# Changing a minibinder against a LysR family regulator

The target was a LysR family transcriptional regulator from Bacillales.

Target sequence: MNTLEKMETFIVLAECGSFTESAKRLFCSQPTISHHIQQLEELFESPLVQRSGKQVQLTQQGEILLSYAKRISHLVEEAAVELKRVSEQERVLSVYVSNYIAGYFFSDVLNELHTILPQKPLEINTYCYSDLIRCFQEGRTHYALMPIYPEDDYIRKNFETSVLFEEELLLVLPVDHPLAKRRLLYARDLHNESILLPKSEYLQQYVINHLNSRQVKTRFLQMSNFETIKQAIKSRHGIAFLPSGAVREELNRGELATVPVSSMQIRRQNGFVFRKNAELSQADRAFCKNVEHYLRTV

Starting binder: RRRRRRRRRLLRAVARVFRALARASELNDDRSVKYIIWFDPDGDTILLVVRTDDNTILIEVTPDQVTVTDDDGDVTTFTVDD

Modelled complex:
Amino acid sequence: MNTLEKMETFIVLAECGSFTESAKRLFCSQPTISHHIQQLEELFESPLVQRSGKQVQLTQQGEILLSYAKRISHLVEEAAVELKRVSEQERVLSVYVSNYIAGYFFSDVLNELHTILPQKPLEINTYCYSDLIRCFQEGRTHYALMPIYPEDDYIRKNFETSVLFEEELLLVLPVDHPLAKRRLLYARDLHNESILLPKSEYLQQYVINHLNSRQVKTRFLQMSNFETIKQAIKSRHGIAFLPSGAVREELNRGELATVPVSSMQIRRQNGFVFRKNAELSQADRAFCKNVEHYLRTV
Amino acid sequence: RRRRRRRRRLLRAVARVFRALARASELNDDRSVKYIIWFDPDGDTILLVVRTDDNTILIEVTPDQVTVTDDDGDVTTFTVDD
């Protein structure tokens, strides 16, 4: 019982290096802090602190205990959070979101949820596109907020969608690339360019299929996430088709350039994907309506 | 009132933290992350728990600072920018 309180006292003393300052921070007397430390030293049969002039220093044993005391404090806080989540289980809102939406759009949703969701826990489960599909197949969710590809027969046949916004996959170039001076490109202008591709298998194949359908011969280089691809473009290792949400900030700041490609508008949708005949809780429906309010006009 | 203004500031700070973590998750090849956001009814503190398969990070957000505690118990504190 009191050992946890004494460990918290010890952590503060180690941070402050002063009994006086620790007493001030903990709103207690110096004798109380000294008593807590003494009891810890008795419990662990080890000296934990020593004075060096007016300052307090840790012994070697003190440094060891501090490491464990911090971990124990962390576990206590983690348990308290978990217990609050369980006690509110009937009102916990658990949502499934693609990594893309989470990284580039969902912070705007959180910033605007000040009136409804602040009174209950929000659990956000993020996955890549293929793993979200697996979540549906395993029955782990009835809906998700994710990219929607118009040509995906599996989604079209097996799910209902509510499209919130559309976006283009933009051709992204270094600002000093010769093609960036053009107001319009044609597919043939991309011959022999190095096209950087995201690791996401579906998005990667979506871009490749659009280029192949227009008989564009390019060199493909598989990269990883959008942030790494943007750095590679800035370093002139290639160009890429990226969803507009992933590059909006860099385009606005003039750090990257885009040029339209004639007859090569690669588009996708973003929104909710629902299992057919899904029965959503009142909390789920309220969440979906609030997200629709903030994202439909993006 | 002043409480509503403080609460909006806290939510904006949480949104910034979430954005940074979600984008960092993309970079770290971690494809499954659970975020649990616990809203204090009084609006003074927001707790954010970030859970992966391997670890858990605790983040406490106040109007003035963000405190991150990792699995090892190491604490990092950031000031909240206006």
């Amino acid at each position: 019982m009191n050992t946890l309180e004494k460990m918290e006292t010890f952590i503060v003393l180690a941070e402050c290096g002063s009994f006086t300052e620790s007493a001030k921070r903990l709103f207690c007397s110096q004798p109380t802090i000294s008593h807590h430390i003494q009891q810890l030293e008795e419990l662990f049969e080890s000296p934990l602190v020593q004075r060096s002039g007016k300052q307090v220093q840790l012994t070697q044993q003190g440094e060891i205990l501090l490491s464990y005391a911090k971990r124990i404090s962390h576990l206590v806080e983690e348990a308290a959070v978990e217990l609050k989540r369980v006690s509110e289980q009937e009102r916990v809102l658990s949502v499934y979101v693609s990594n893309y939406i989470a990284g580039y759009f969902f912070s705007d949703v959180l910033n605007e949820l000040h009136t409804i969701l602040p009174q209950k826990p929000l659990e956000i489960n993020t996955y890549c596109y293929s793993d979200l599909i697996r979540c549906f197949q395993e029955g782990r969710t009835h809906y998700a907020l994710m990219p929607i590809y118009p040509e995906d027969d599996y989604i079209r046949k097996n799910f209902e969608t509510s499209v919130l916004f559309e976006e283009e996959l933009l051709l992204v170039l270094p600002v000093d690339h010769p093609l960036a001076k053009r107001r319009l490109l044609y597919a043939r202008d991309l011959h022999n360019e190095s096209i950087l591709l995201p690791k996401s298998e579906y998005l990667q194949q979506y871009v490749i299929n659009h280029l192949n359908s227009r008989q564009v011969k390019t060199r493909f280089l598989q990269m990883s996430n959008f942030e790494t691809i943007k750095q590679a473009i800035k370093s002139r290792h290639g160009i890429a088709f990226l969803p507009s949400g992933a590059v909006r900030e860099e385009l606005n700041r003039g750090e990257l350039a885009t040029v339209p490609v004639s007859s090569m508008q690669i588009r996708r949708q973003n929104g909710f994907v629902f299992r057919k005949n899904a029965e959503l809780s009142q909390a789920d429906r309220a969440f979906c309506k609030n997200v629709e309010h903030y994202l439909r006009t993006v | 009132r002043r409480r509503r203004r403080r609460r909006r500031r806290l939510l904006r700070a949480v949104a910034r933290v979430f954005r940074a973590l979600a984008r960092a998750s993309e970079l770290n090849d971690d494809r499954s992350v659970k975020y649990i956001i616990w809203f204090d009814p009084d609006g003074d503190t927001i707790l954010l728990v970030v859970r992966t398969d391997d670890n858990t990070i605790l983040i406490e957000v106040t109007p003035d600072q963000v405190t991150v505690t990792d699995d090892d118990g190491d604490v990092t504190t950031f000031t909240v920018d206006d």

All structures and shifts in binding described here were computed, not measured.

## Trial 1

Arg12Trp, Ala15Leu, Arg19Gln and Asp70Tyr were made in the starting binder, the first parent. On its helix, Arg12 grazed target Asn111, Ala15 and Arg19 rested on target Ser107, and Arg19 formed a salt bridge with target Glu249. Asp70 had no steady partner.

The variant complex was predicted to bind less tightly than the parent, so the changes were dropped. Leu15 reached target Leu110 and Asn111, but Gln19 lost the salt bridge, which may have outweighed the added packing.

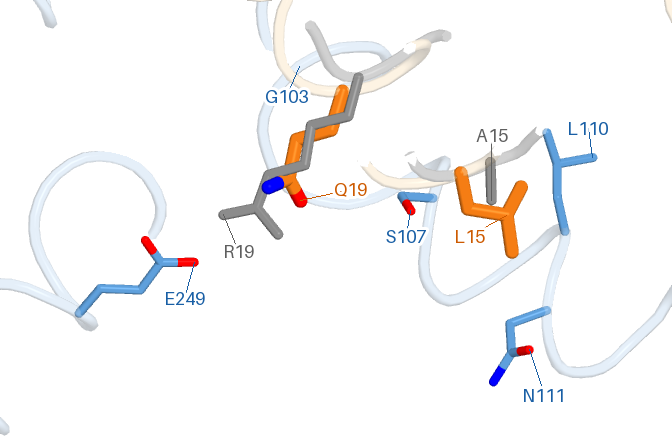
Ala15Leu and Arg19Gln, with old side chains gray, new ones orange, and target residues including Ser107, Leu110 and Glu249 blue. Dashes in these pictures mark polar contacts in a single prediction; some don't hold up in repeat predictions, and the text doesn't count them.

## Trial 2

Ser32Glu changed a loop residue lying against target Tyr127, and Leu58Phe a third-strand residue without lasting target contact.

After these changes, predicted affinity was higher, and the variant became the parent. Glu32 added a hydrogen bond to target Tyr127, while Phe58 settled against target His74, Glu77, Glu78 and Val81. The larger ring probably reached a helix that leucine could not, though either change could explain the gain.

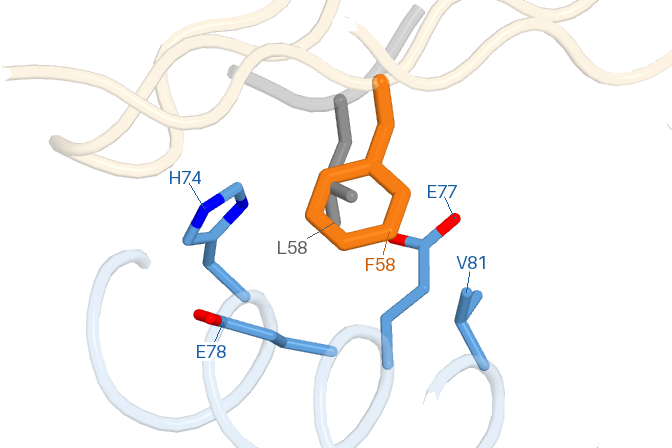
Leu58Phe beside target His74, Glu77, Glu78 and Val81.

## Trial 3

Next came Ala15Val, Leu27Ile, Lys34Arg and Phe39Leu. Ala15 touched target Ser107 and Asn111, Leu27 met target Asn225 and Glu227, Lys34 paired with target Glu123, and Phe39 leaned on target Leu117 and Pro118.

With these changes, the modelled binder held the target about as firmly, and the parent stayed. Those contacts survived, with Val15 adding target Leu110 and Arg34 a hydrogen bond to target Asn125. Similar side chains apparently did similar jobs.

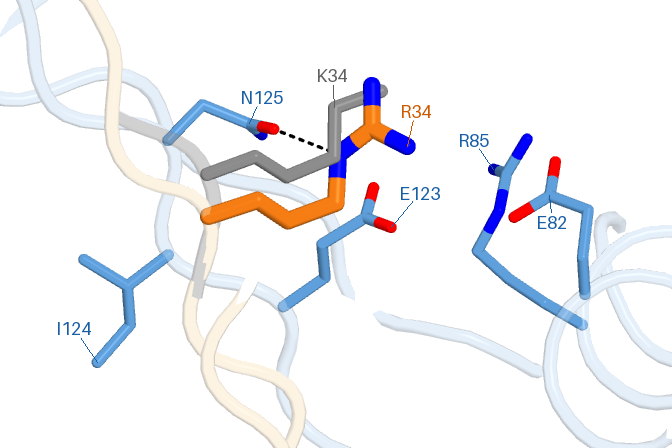
Lys34Arg near target Arg85, Glu123 and Asn125.

## Trial 4

This trial combined Arg7Val, Tyr35Leu, Trp38Tyr and Thr56Asn. In the binder's first strand, Tyr35 covered target Ile124 and Thr126, and Trp38 spanned target Val81, Lys84, Arg85 and Pro121. Arg7 and Thr56 made only glancing contacts.

Here the changes sharply lowered predicted binding and were discarded. The binder shifted, Leu35 kept only its backbone hydrogen bond, and Tyr38 retained only target Val81. The smaller side chains probably left too much surface uncovered.

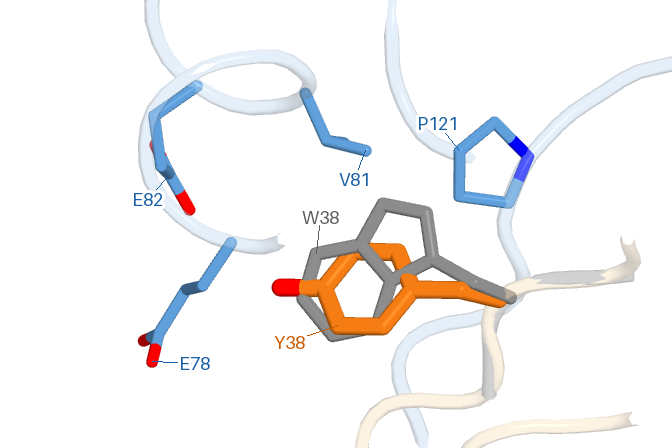
Trp38Tyr near target Val81 and Pro121, with the old binder laid onto the new pose.

## Trial 5

Phe18Asn was paired with Phe39Leu. From the binder's helix, Phe18 nestled among target Ala102, Phe106, Ser107, Leu110 and Ile124, while Phe39 touched target Leu117 and Pro118.

The predicted outcome was a greatly destabilized complex, and the parent was kept. The binder could not be placed reliably, leaving its contacts unknown. Since Phe39Leu was tolerated in trial 3, suspicion fell on putting a small, polar asparagine into a largely hydrophobic patch.

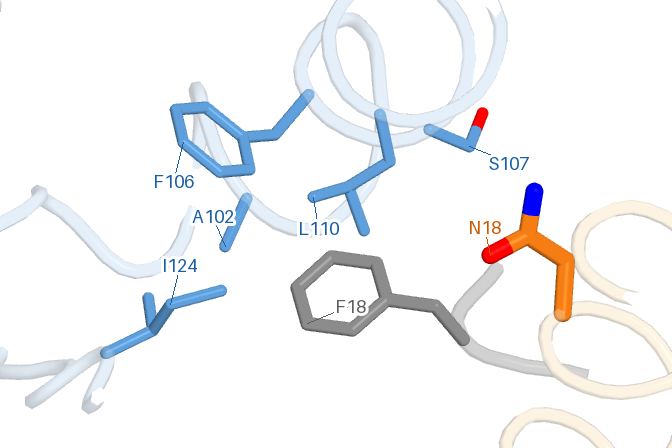
Phe18Asn laid onto the parent's pose, among target Ala102, Phe106, Leu110 and Ile124.

## Trial 6

Asp29Glu and Glu32Ala altered the binder loop where Asp29 hydrogen-bonded to target Asn225 and Glu32 to target Tyr127.

The resulting complex was computed to bind less tightly than the parent and was set aside. Glu29 found hydrogen bonds to target Asn99 and Ser200, but both original bonds disappeared, as did others nearby. The loop's earlier polar network may simply have fitted better.

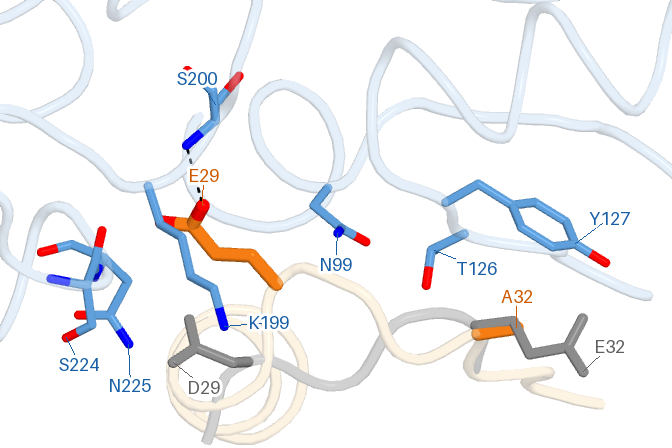
Asp29Glu and Glu32Ala near target Asn99, Tyr127, Ser200 and Asn225, with the old binder laid onto the new pose.

## Trial 7

The changes were Val14Asn, Val33Thr, Ile36Leu and Asp71Ser. Val14 had no steady partner, Val33 bonded through its backbone to target Thr126, Ile36 brushed target Arg85, Leu122 and Glu123, and Asp71 hydrogen-bonded to target His74.

Afterward, expected affinity was higher, and all four changes entered the parent. Leu36 packed against target Arg85 and Glu123, Thr33 preserved the backbone bonds, Asn14 grazed target Leu110, and Ser71 lost the hydrogen bond. Binder Phe39 and Thr56 also gained contacts, suggesting a snugger fit that no single change could claim.

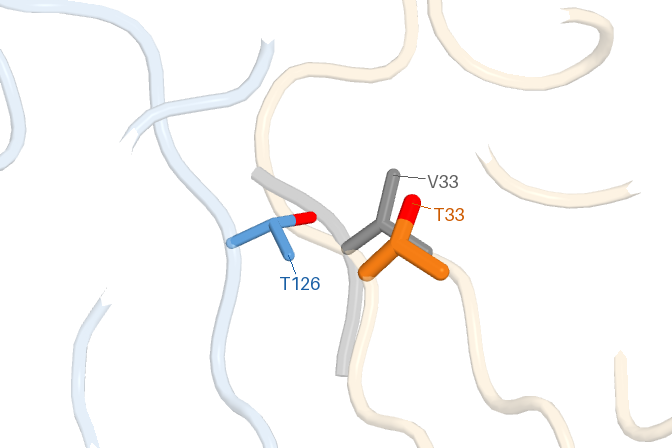
Val33Thr beside target Thr126.

## Trial 8

Leu11Arg changed a helix residue resting on target His114, and Asp81Pro a tail residue without steady target contact.

With both, the binder was predicted to hold the target about as firmly, and neither was kept. Arg11 still lay against target His114, its long side chain perhaps standing in for leucine. Pro81 found no partner.

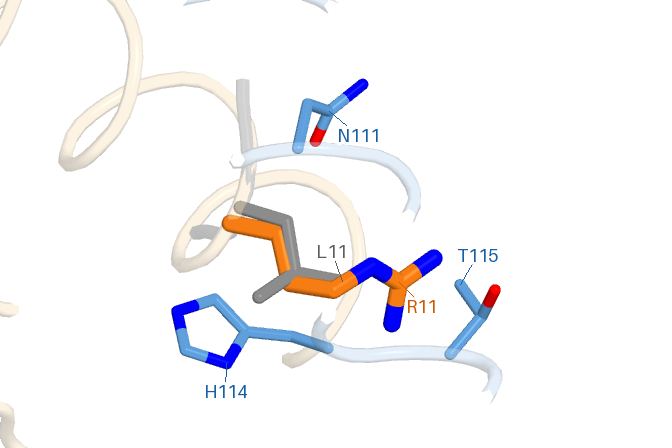
Leu11Arg near target Asn111, His114 and Thr115.

## Trial 9

Arg31Asp and Asp53Ser both fell in binder loops. Arg31 formed a salt bridge with target Asp131 while lying near target Arg134, and Asp53 made no lasting contact.

Here the pair lowered computed binding and was dropped. Ser53 remained unengaged, while Asp31 put a negative charge beside target Asp131. Losing the salt bridge was a likely cost, along with the binder's backbone hydrogen bonds to target Asn225.

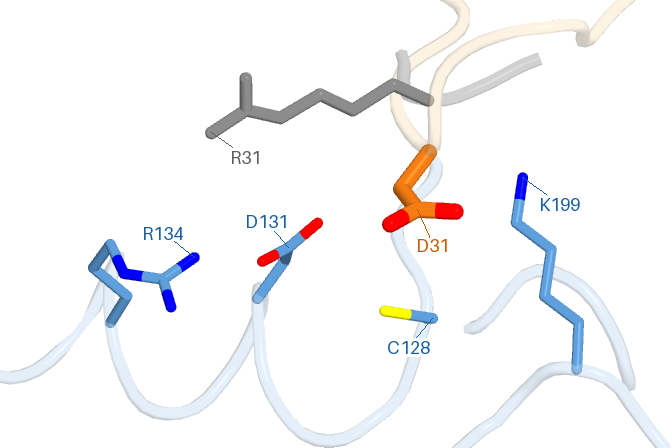
Arg31Asp near target Asp131, Arg134 and Lys199.

## Trial 10

Arg31Asp returned, now with Phe39Ile. In the parent, Arg31 paired with target Asp131, and Phe39 touched target His114 and Gln119.

The modelled outcome was a less stable complex, so the parent remained. Asp31 had no steady partner, and Ile39 kept only target His114. Together with trial 9, this pointed toward the missing salt bridge, although Arg31Asp was never tested alone.

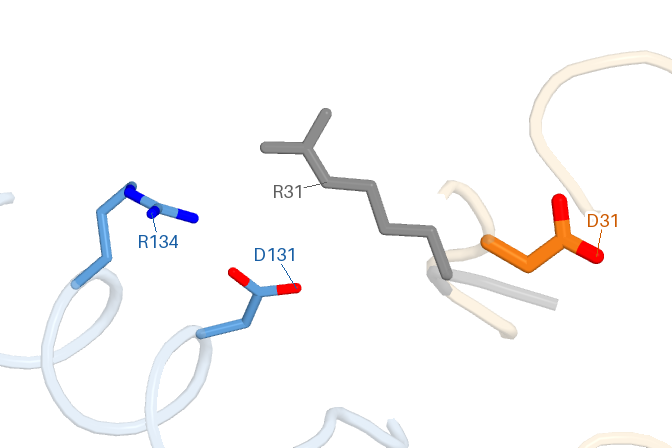
Arg31Asp with target Asp131 and Arg134.

## Trial 11

Arg23Lys, Arg31Asn, Leu36Ile and Phe58Val came together. From the helix, Arg23 hydrogen-bonded to target Gly103's backbone, lay against target Tyr104 and paired with target Glu249. Arg31 engaged target Asp131, Leu36 target Arg85 and Glu123, and Phe58 the target helix from His74 to Val81.

This complex was predicted to bind far less tightly than the parent and was discarded. Lys23 kept the salt bridge but not the backbone bond, and the other new residues merely skimmed the target. Several losses probably added up.

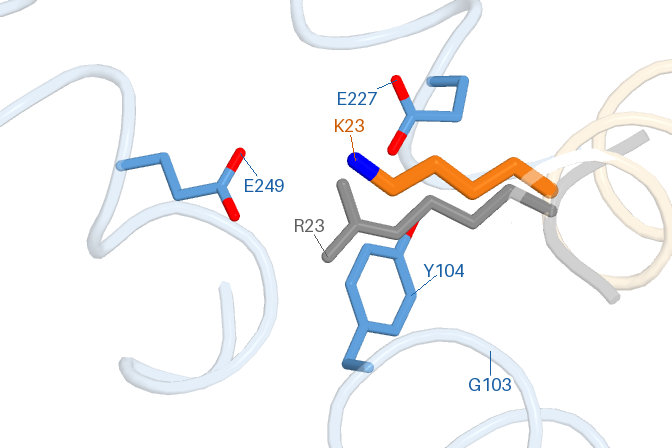
Arg23Lys near target Gly103, Tyr104 and Glu249.

## Trial 12

This variant carried Arg23Phe, Glu32Gln, Gly73Asn and Asp74Asn. Arg23 engaged target Gly103, Tyr104 and Glu249, and Glu32 bonded to target Tyr127. In the fifth strand, Gly73 grazed target Lys70 and His74, and Asp74 paired with that lysine.

After these changes, predicted affinity was much lower, and none was retained. Gln32 preserved its contacts, but Phe23 offered only packing, and Asn73 and Asn74 lost touch. Neutral side chains could not replace the salt bridges, a plausible reason for the drop.

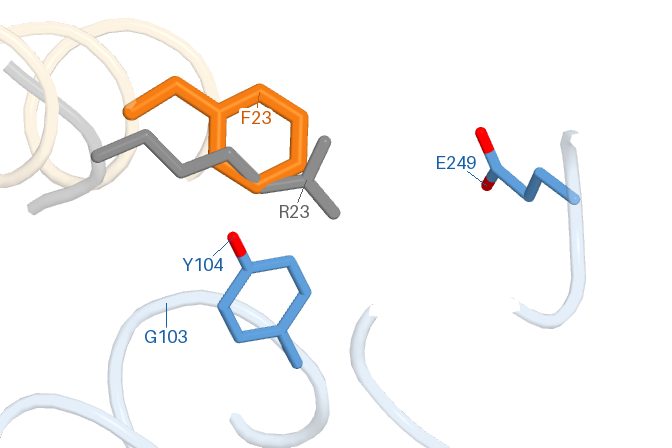
Arg23Phe near target Gly103, Tyr104 and Glu249.

## Trial 13

Leu11Arg reappeared alongside Ala13Thr, both in the binder's helix. Leu11 touched target His114, while Ala13 had no steady partner.

With this pair, the modelled binder held the target about as firmly, and the parent stood. Arg11 kept its packing and added a hydrogen bond to target Thr115, while Thr13 stayed unengaged. The new bond may only have replaced one with water.

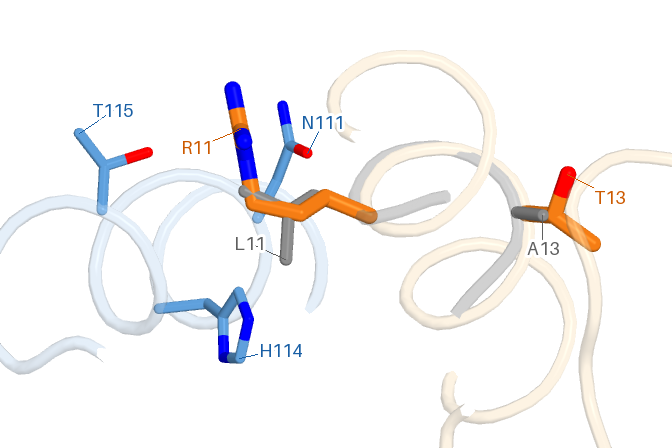
Leu11Arg and Ala13Thr with target Asn111, His114 and Thr115.

## Trial 14

Arg19Ala changed a helix residue hydrogen-bonded to target Ser107, and Lys34Glu a first-strand residue hydrogen-bonded to target Asn125.

Here the changes greatly lowered predicted binding and were rejected. Both bonds vanished, as did binder Arg31's salt bridge. Glu34 paired with target Arg85 but also sat near target Glu123, so repulsion may have compounded the losses.

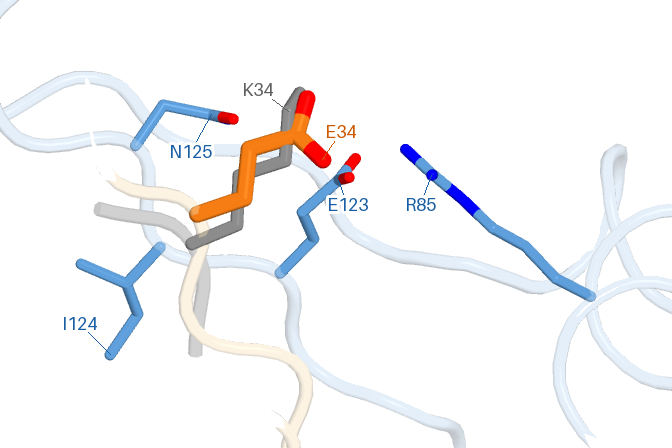
Lys34Glu near target Arg85, Glu123 and Asn125.

## What this target wants

The best design carried Ser32Glu and Leu58Phe from trial 2, plus Val14Asn, Val33Thr, Ile36Leu and Asp71Ser from trial 7. It was predicted to bind far better than the start, with a confidently modelled interface.

Final binder: RRRRRRRRRLLRANARVFRALARASELNDDRETKYLIWFDPDGDTILLVVRTDDNTIFIEVTPDQVTVTDSDGDVTTFTVDD

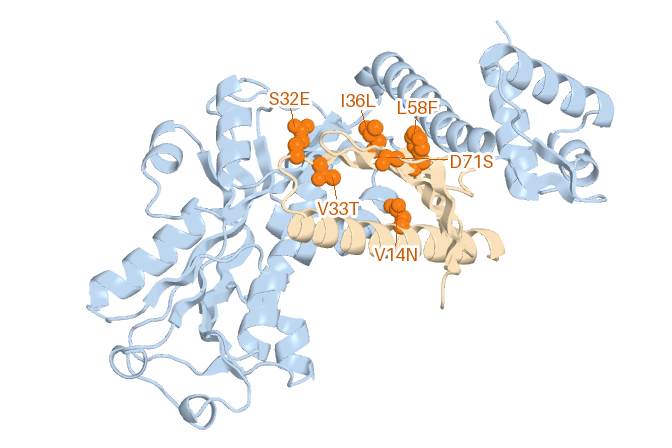
The final complex, with the target pale blue, the binder pale orange and side chains that differ from the start as orange spheres.

The predictions favored a binder strand whose backbone at positions 33, 35 and 37 paired with target Thr126, Ile124 and Leu122. Around it they favored large aromatics: binder Phe18 in the hydrophobic patch, Tyr35 over the target strand, and Trp38 and Phe58 against the target helix bearing Val81.

Among polar binder residues, they favored Arg23 facing target Gly103 and Glu249, Arg31 facing target Asp131, and Asp74 facing target Lys70, along with positive side chains at 19 and 34 and a hydrogen-bonding one at 32. Position 11 accepted leucine or arginine.

Because changes always came in groups, these preferences remain inferences. The predictions argued against shrinking those four aromatics, replacing Arg23, or placing acidic residues at binder positions 31 and 34.